Student: The target is ribonuclease VapC, with this sequence: MDKGGEGEKPKVVVDASVAVKWVIPGEPWEEQAVALKDMVVSGEVEAYAPQLIMYEVASVILKAVLRGILKPSRGAEALRAFKDLGISIQAFDWDCAAEDLAAALETGLTIYDSVYLHLSRRLNCRLVTADGELEEKGRNVAEIVLLGDLKLQR

The starting minibinder is: YRNIKDPERAYRAIRVLLWDAVVEKGLPEEIKEAAEEVLKEQRNGPVSADDVERIADALERYMPEAAERLRYLARLIR

Predicted complex (target, then binder):
């Protein structure tokens, strides 16, 4: 887990609510979001996410372009900047889908949110989110920490 | 960023820092455009450490921590 064992990097699962803060202008950067980004980029923390995050981040970038927050010419660059963060993208299969459905039925969260809960359990590490509803509804299924409460030693 | 020793990780970190400049509110547009040009070059092949340092110099007054990090990383890819 996250006991802070010597010689091992902390591992976390991150969701789109966290990752978006790292690439899209127009939203406030929280001190904790910047600190975590720096640690992920430097390799001090290993961040994991399901393949779903790629679509979720792309969707937010598209909205930012359509709303005029990003120039159209910068949309692909924002997505490449997300890739450059070095998040380890985890594959999805039919067994994962079945477990994600079970978690969604248990929690009342969407199937898309449940993908993150299951990944956190499978990797035996905390899910970091900025989404209070996900934390509230998922806390009995996985170890979840709100971004604002995250403690990581440098 | 000083714990980065690997050139592959250095190139990725450079791209992240250049993107930070592109989206920084209050940065002059010509500096954003310069960072964007270096960013596009790096994605299509190796970019010179001199280009990275040029961007770092331009950022010094506006984003001094990013400038310092870019200079460090430029030395790793030289």
């Amino acid at each position: 887990m996250d006991k802070g064992g010597e010689g091992e990097k902390p591992k976390v699962v991150v969701d789109a609510s966290v990752a978006v803060k790292w690439v899209i202008p127009g939203e406030p950067w929280e001190e904790q979001a910047v600190a975590l980004k720096d640690m992920v980029v430097s390799g001090e923390v290993e961040a994991y996410a399901p393949q779903l995050i790629m679509y979720e981040v792309a969707s937010v970038i598209l909205k930012a372009v359509l709303r005029g927050i990003l120039k159209p010419s910068r949309g692909a660059e924002a997505l490449r900047a997300f890739k450059d963060l070095g998040i380890s993208i985890q594959a999805f299969d039919w067994d994962c889908a079945a477990e994600d459905l079970a978690a969604a039925l248990e929690t009342g969260l969407t199937i898309y949110d449940s993908v993150y809960l299951h990944l956190s359990r499978r990797l035996n590490c905390r899910l970091v989110t900025a989404d209070g509803e996900l934390e509230e509804k998922g806390r009995n299924v996985a170890e979840i920490v709100l971004l604002g409460d995250l403690k990581l030693q440098r | 960023y000083r714990n980065i020793k690997d050139p592959e990780r250095a190139y990725r970190a450079i791209r992240v820092l250049l993107w930070d400049a592109v989206v920084e509110k209050g940065l002059p547009e010509e500096i954003k455009e310069a960072a964007e040009e270096v960013l596009k070059e790096q994605r299509n092949g190796p970019v010179s450490a001199d280009d990275v340092e040029r961007i770092a110099d331009a950022l010094e007054r506006y984003m001094p921590e990013a400038a310092e990090r870019l200079r460090y990383l430029a030395r790793l890819i030289r």

Tutor: All the structures and outcomes we discuss come from predictions, and no affinity has been measured.

Student: The first candidate makes the binder replacements R15K and R43V. How does it compare with the start, our initial reference?

Tutor: It ranks about the same, so the reference stays. In helix 1, K15 keeps the salt bridge that R15 makes with target D84. In a loop, V43 gives up arginine's bridge to D84 but also removes a positive charge near target R80. That loss and that relief may cancel.

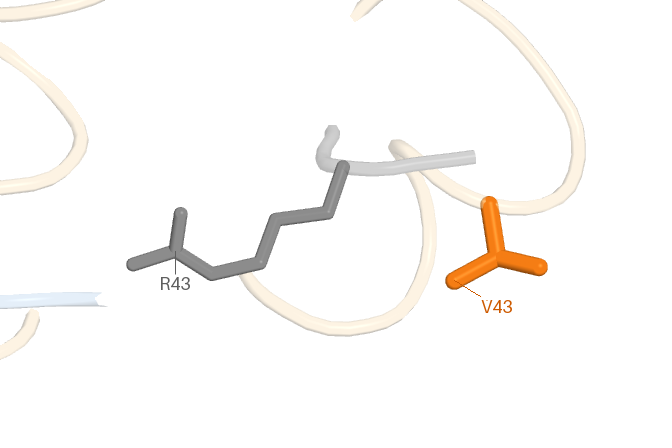
R43V is shown with the old binder overlaid on the new pose, old side chain gray and new orange; target residues, blue in other close-ups, are too distant to appear. Here and below, any dashes link polar atoms that lie close in one sampled model; only those that persist from model to model count as bonds in the text.

Student: What about R9A, A13R, K25R and E29F?

Tutor: That candidate ranks far worse. R13 and R25 gain hydrogen bonds to the target backbone at S42 and P25, but F29, in helix 2, cannot make glutamate's salt bridges with target K71 and R74. Binder Y1 also lets go of target D38 and V41. These losses plausibly outweigh the gains, though no single replacement can be blamed.

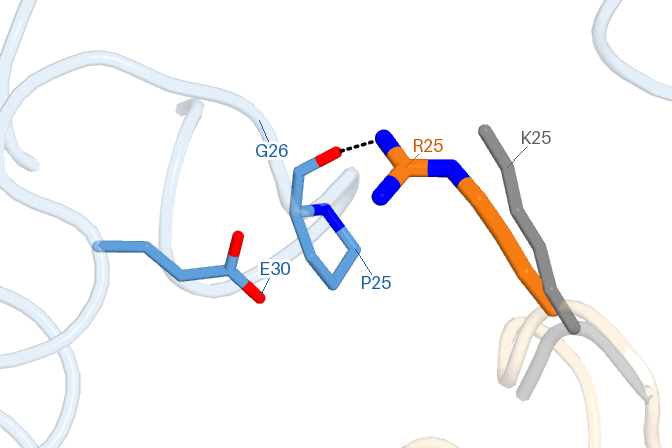
K25R is shown with target P25, G26 and E30.

Student: And D20Q with V23I?

Tutor: Predicted binding is essentially unchanged. Both sit in helix 1. Q20 turns a salt bridge with target K37 into a hydrogen bond, while the larger I23 keeps its contact with target P25 and also reaches the target's V23 and W29. Extra nonpolar contact may offset the lost charge pairing. Neither is kept.

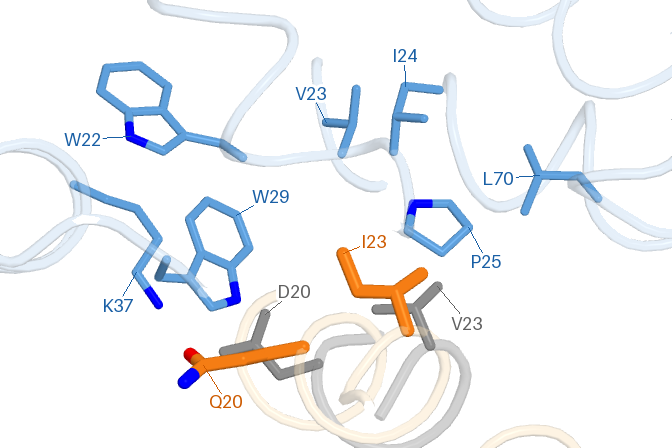
V23I and D20Q appear with target residues including V23, P25, W29 and K37.

Student: How do N3G and R9K fare?

Tutor: They rank level with the reference, which stays. Glycine removes the loop residue's hydrogen bond to the backbone of target S42 and its contact with target E44. K9 loses arginine's glancing contact with the target stretch from V40 to G43. These interactions seem dispensable.

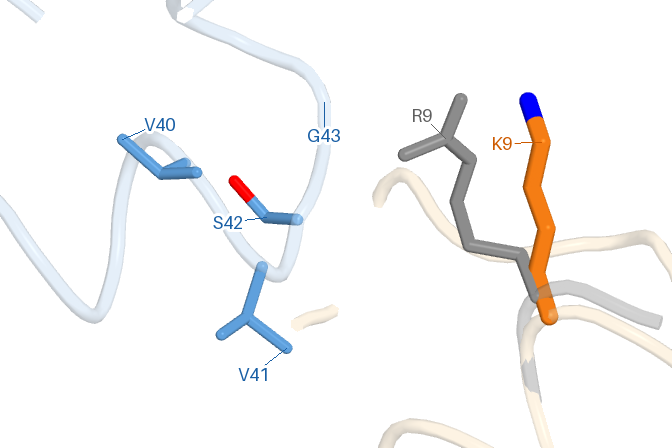
R9K is shown beside target V40, V41, S42 and G43.

Student: What happens with V16L and E30D?

Tutor: This candidate is predicted to bind more tightly and becomes the reference. In helix 1, V16 rests against target V41, D84 and L85. Leucine, one carbon larger, retains those neighbors and reaches A81 too, apparently filling this largely nonpolar patch better. Position 30, in helix 2, has no lasting target contact either way. L16 is therefore the likelier cause, although both replacements go forward together.

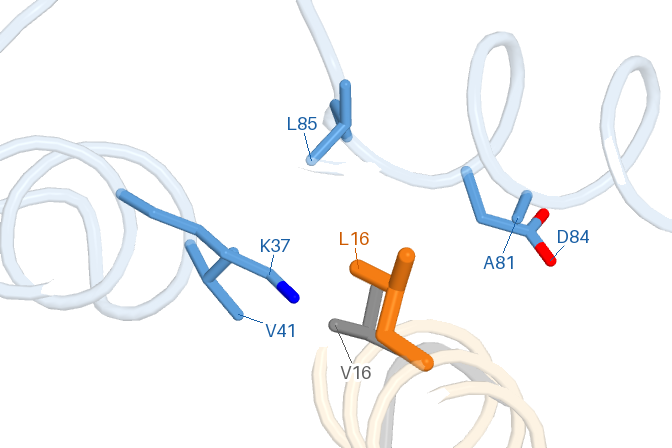
V16L is shown among target K37, V41, A81, D84 and L85.

Student: On that reference, what do R9F and N44K do?

Tutor: They underperform badly in silico. In the reference, R9 lies against target S42, near the like-charged target K9, and loop residue N44 makes no stable contact. The candidate cannot be placed reliably on the target, so there are no trustworthy new contacts to explain the drop.

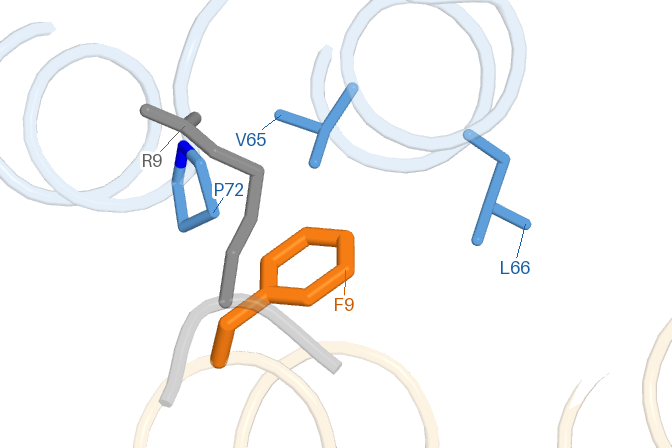
R9F is shown with target V65, L66 and P72, with the old binder overlaid on the new pose.

Student: What about Y1M, A13D, R15Y and K40N?

Tutor: Predicted binding is far weaker, and again the binding arrangement is uncertain. In the reference, Y1 hydrogen-bonds to target D38, R15 pairs with target D84, K40 lies against target E77, and A13 grazes target V41. Removing positive charges and adding a negative one may suit those acidic residues poorly, but that is only an inference.

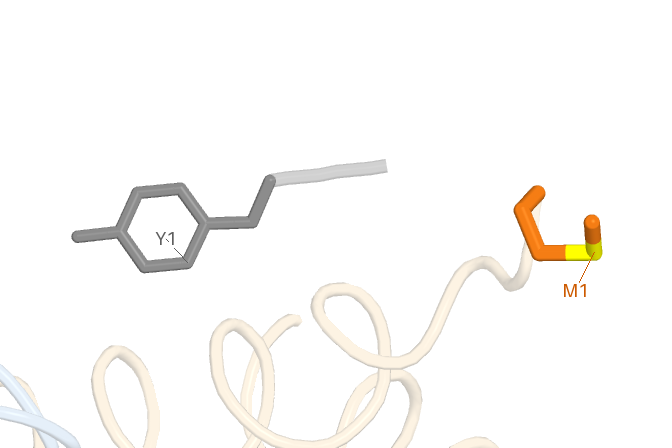
Y1M is shown with the old binder overlaid on the new pose and no target residue near enough to draw.

Student: Suppose the replacements are E24K and K32Q.

Tutor: The pair ranks better, and both enter the reference. The contacts do not explain why. Loop position 24 has no persistent target contact before or after, and Q32, in helix 2, loses lysine's faint contact with target R74. Removing a positive charge near that arginine might help, yet binder E29 also loses its salt bridge to it.

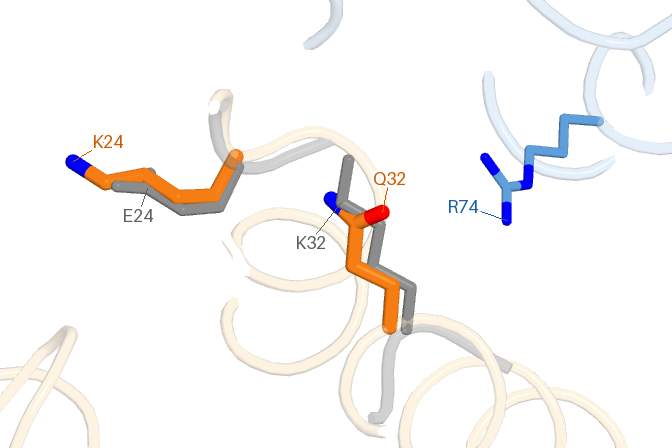
K32Q and E24K are shown with target R74.

Student: How about W19Y, V22I, E36R and Q42N?

Tutor: Together they are predicted to diminish binding. W19, in helix 1, hydrogen-bonds to the backbone of target V23 and spreads across target L70, R74, E77, A78 and A81. The smaller tyrosine keeps the hydrogen bond but loses L70 and R74. R36 trades a salt bridge with target R74 for one with E77, leaving like charges close together. I22 meets R74 as valine does, and position 42 stays off the interface. The smaller ring and the charge reversal are both plausible causes.

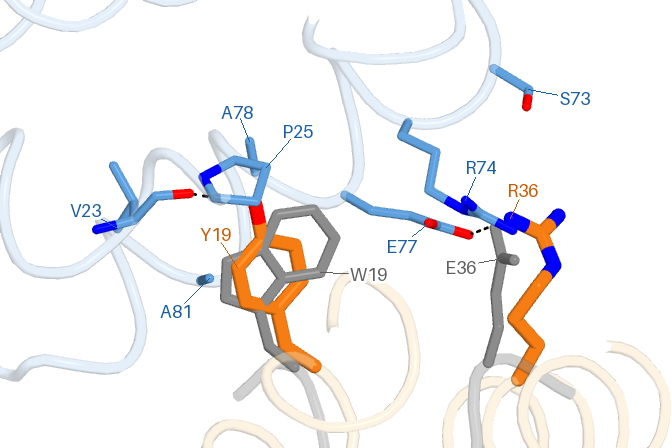
W19Y and E36R appear with target residues including V23, R74, E77, A78 and A81.

Student: What comes of N3R, I4V, L16A and Q42N?

Tutor: The result ranks far worse. A16 only skims the target patch around V41 and L85 that leucine fills, and binder positions 3 and 4 both lose contact with target S42. Binder R12 also loses a hydrogen bond to the backbone of target D84. Shrinking residue 16 probably leaves a gap, though the loop changes may contribute.

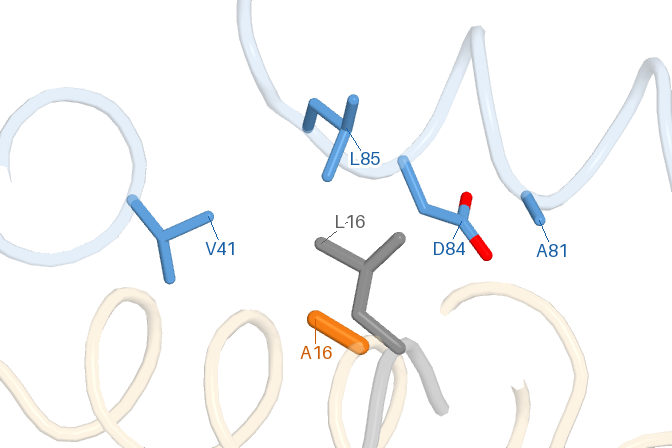
L16A is shown with target V41, A81, D84 and L85.

Student: And Q42Y, N44D, G45S and S48P?

Tutor: This set outperforms the reference in silico, so all four are carried forward. They lie at the end of helix 2 and in the following loop. Only D44 reaches the target, lightly, putting a negative charge near target R80. Meanwhile, binder R43 gains a backbone hydrogen bond to R80, and binder R9 settles against target S42 and G43, although binder N3 loses its hydrogen bond. The loop may adopt a more suitable shape, perhaps stiffened by proline, but no replacement is isolated.

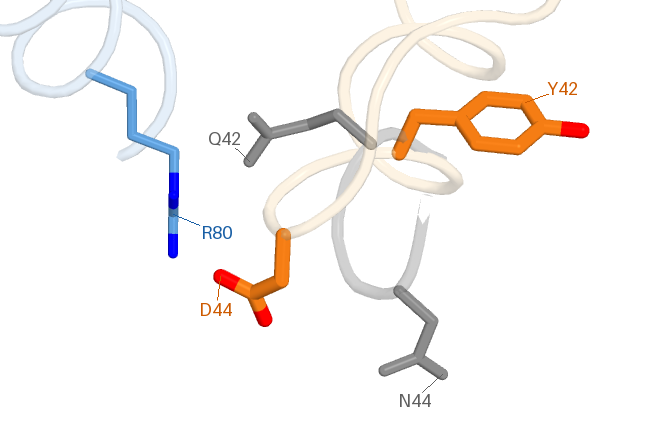
N44D and Q42Y are shown with target R80, with the old binder overlaid on the new pose.

Student: What do R15F and L16A do from there?

Tutor: They are predicted to weaken binding sharply. Phenylalanine cannot form arginine's salt bridge with target D84, and alanine again withdraws from the nonpolar patch. The hydrogen bond from binder R12 to the D84 backbone goes too, so helix 1 appears to lose much of its hold on this region.

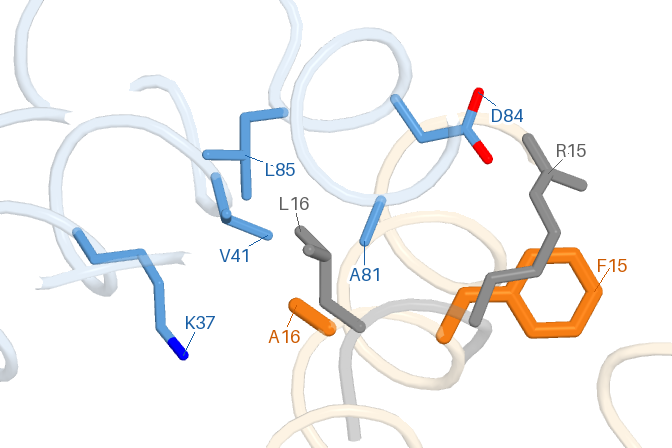
L16A and R15F are shown with target K37, V41, A81, D84 and L85.

Student: How does Y1L with D20E compare?

Tutor: It ranks about even and is not adopted. L1 loses tyrosine's hydrogen bond to target D38 but still touches it and adds target V41. E20 keeps the negative charge yet loses the salt bridge to target K37. Either those polar links matter little or the added contact compensates.

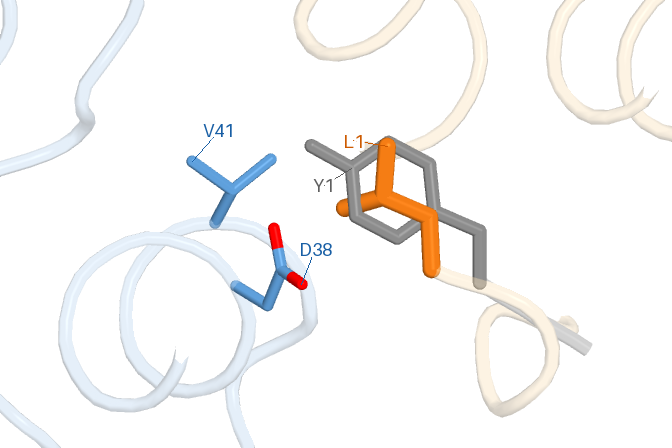
Y1L is shown beside target D38 and V41.

Student: What about D20N with K40A?

Tutor: That candidate is predicted to bind far more weakly. N20 loses the bridge to target K37, and A40, in helix 2, no longer reaches target E77. Binder E29 also loses its bridge to target K71, and binder R43 its hydrogen bond to target R80. Since the candidates with Q20 and E20 give up the K37 bridge without an evident penalty, K40A or the combination is the stronger suspect.

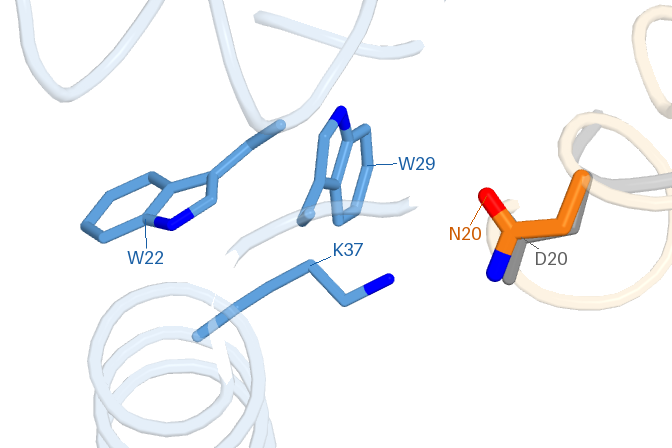
D20N is shown with target W22, W29 and K37.

Student: And R9Y, R12S, L16F and E33R?

Tutor: They rank far worse, with no dependable placement on the target. In the reference, R9 meets target S42 and G43, R12 bonds to the backbone of target D84, and L16 fills the neighboring patch. Serine may be too short and phenylalanine too bulky, while E33R could bring positive charge toward target K71 and R74. The prediction cannot separate these possibilities.

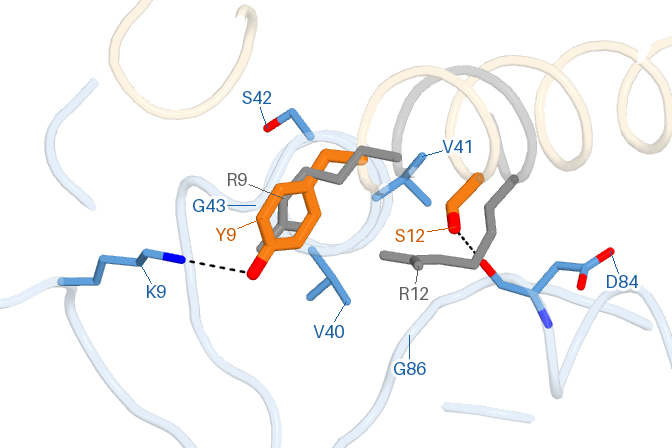
R9Y and R12S appear with target residues including K9, S42, G43 and D84.

Student: What is the effect of R9L and A13E?

Tutor: The pair underperforms in silico. L9 removes a like charge near target K9 but gives up contact with target S42 and G43. E13 sits more fully against target V41 than alanine does, yet binder Y1 and R69 lose interactions with target D38, and binder I4 leaves S42. The larger, acidic residue at 13 may nudge this edge of the interface out of place.

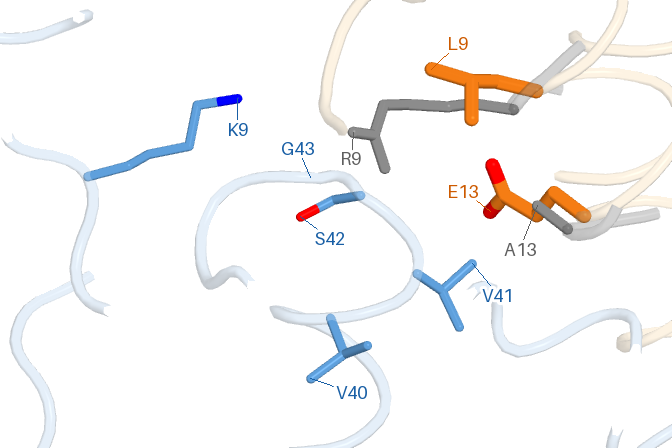
R9L and A13E are shown with target K9, V40, V41, S42 and G43.

Student: How do N3I and L16A fare?

Tutor: They rank worse. I3 loses asparagine's contact with target E44, and A16 makes only slight contact where leucine fits closely. Binder R12 disengages from target D84, and binder W19 from target R74. Every candidate containing L16A falls behind, whereas the one with N3G holds level. That points to position 16, although L16A never appears alone.

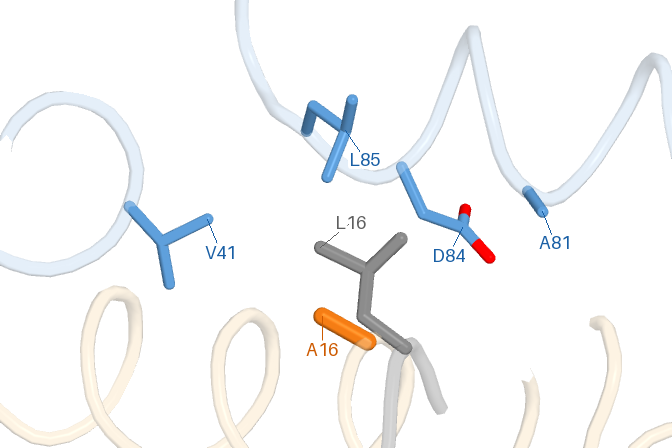
L16A is shown against target V41, A81, D84 and L85.

Student: Which design is best overall?

Tutor: The one carrying V16L, E24K, E30D, K32Q, Q42Y, N44D, G45S and S48P. It ranks far better than the start, and its interface is predicted with confidence.

Its sequence is: YRNIKDPERAYRAIRLLLWDAVVKKGLPEDIQEAAEEVLKEYRDSPVPADDVERIADALERYMPEAAERLRYLARLIR

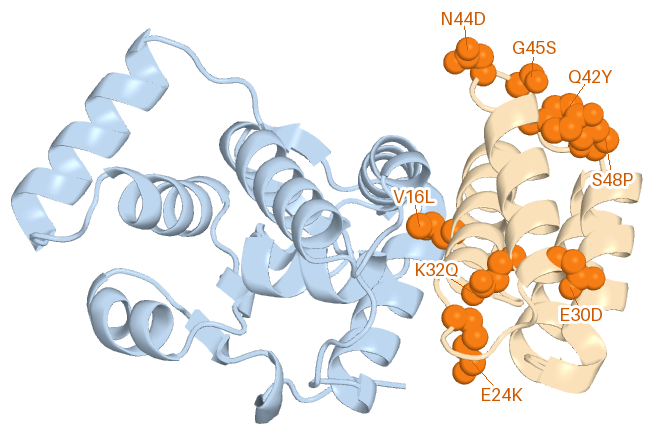
The final complex is shown with the target pale blue, the binder pale orange and side chains that differ from the start as orange spheres.

Student: So what does this target want from a binder?

Tutor: The predictions favor a helix 1 with a medium-sized nonpolar side chain at 16, leucine here, against target V41, A81 and L85. They also favor keeping tryptophan at 19, which combines broad contact with a hydrogen bond to the target backbone. Target D84 is served by binder R12 and a positive residue at 15, where lysine also appears acceptable.

In helix 2, the favored pattern is acidic E29 and E36 facing target K71 and R74, with K40 reaching target E77. Beyond it, the preferred loop lets binder R43 hydrogen-bond to target R80, a reminder that residues with little direct contact may still matter.

Binder positions 1, 3, 20 and 23 tolerate some replacements. The predictions argue against alanine at 16, large or charged residues at 13, and removing or reversing the charges at 15, 29, 36 and 40, though each warning rests on candidates with more than one replacement.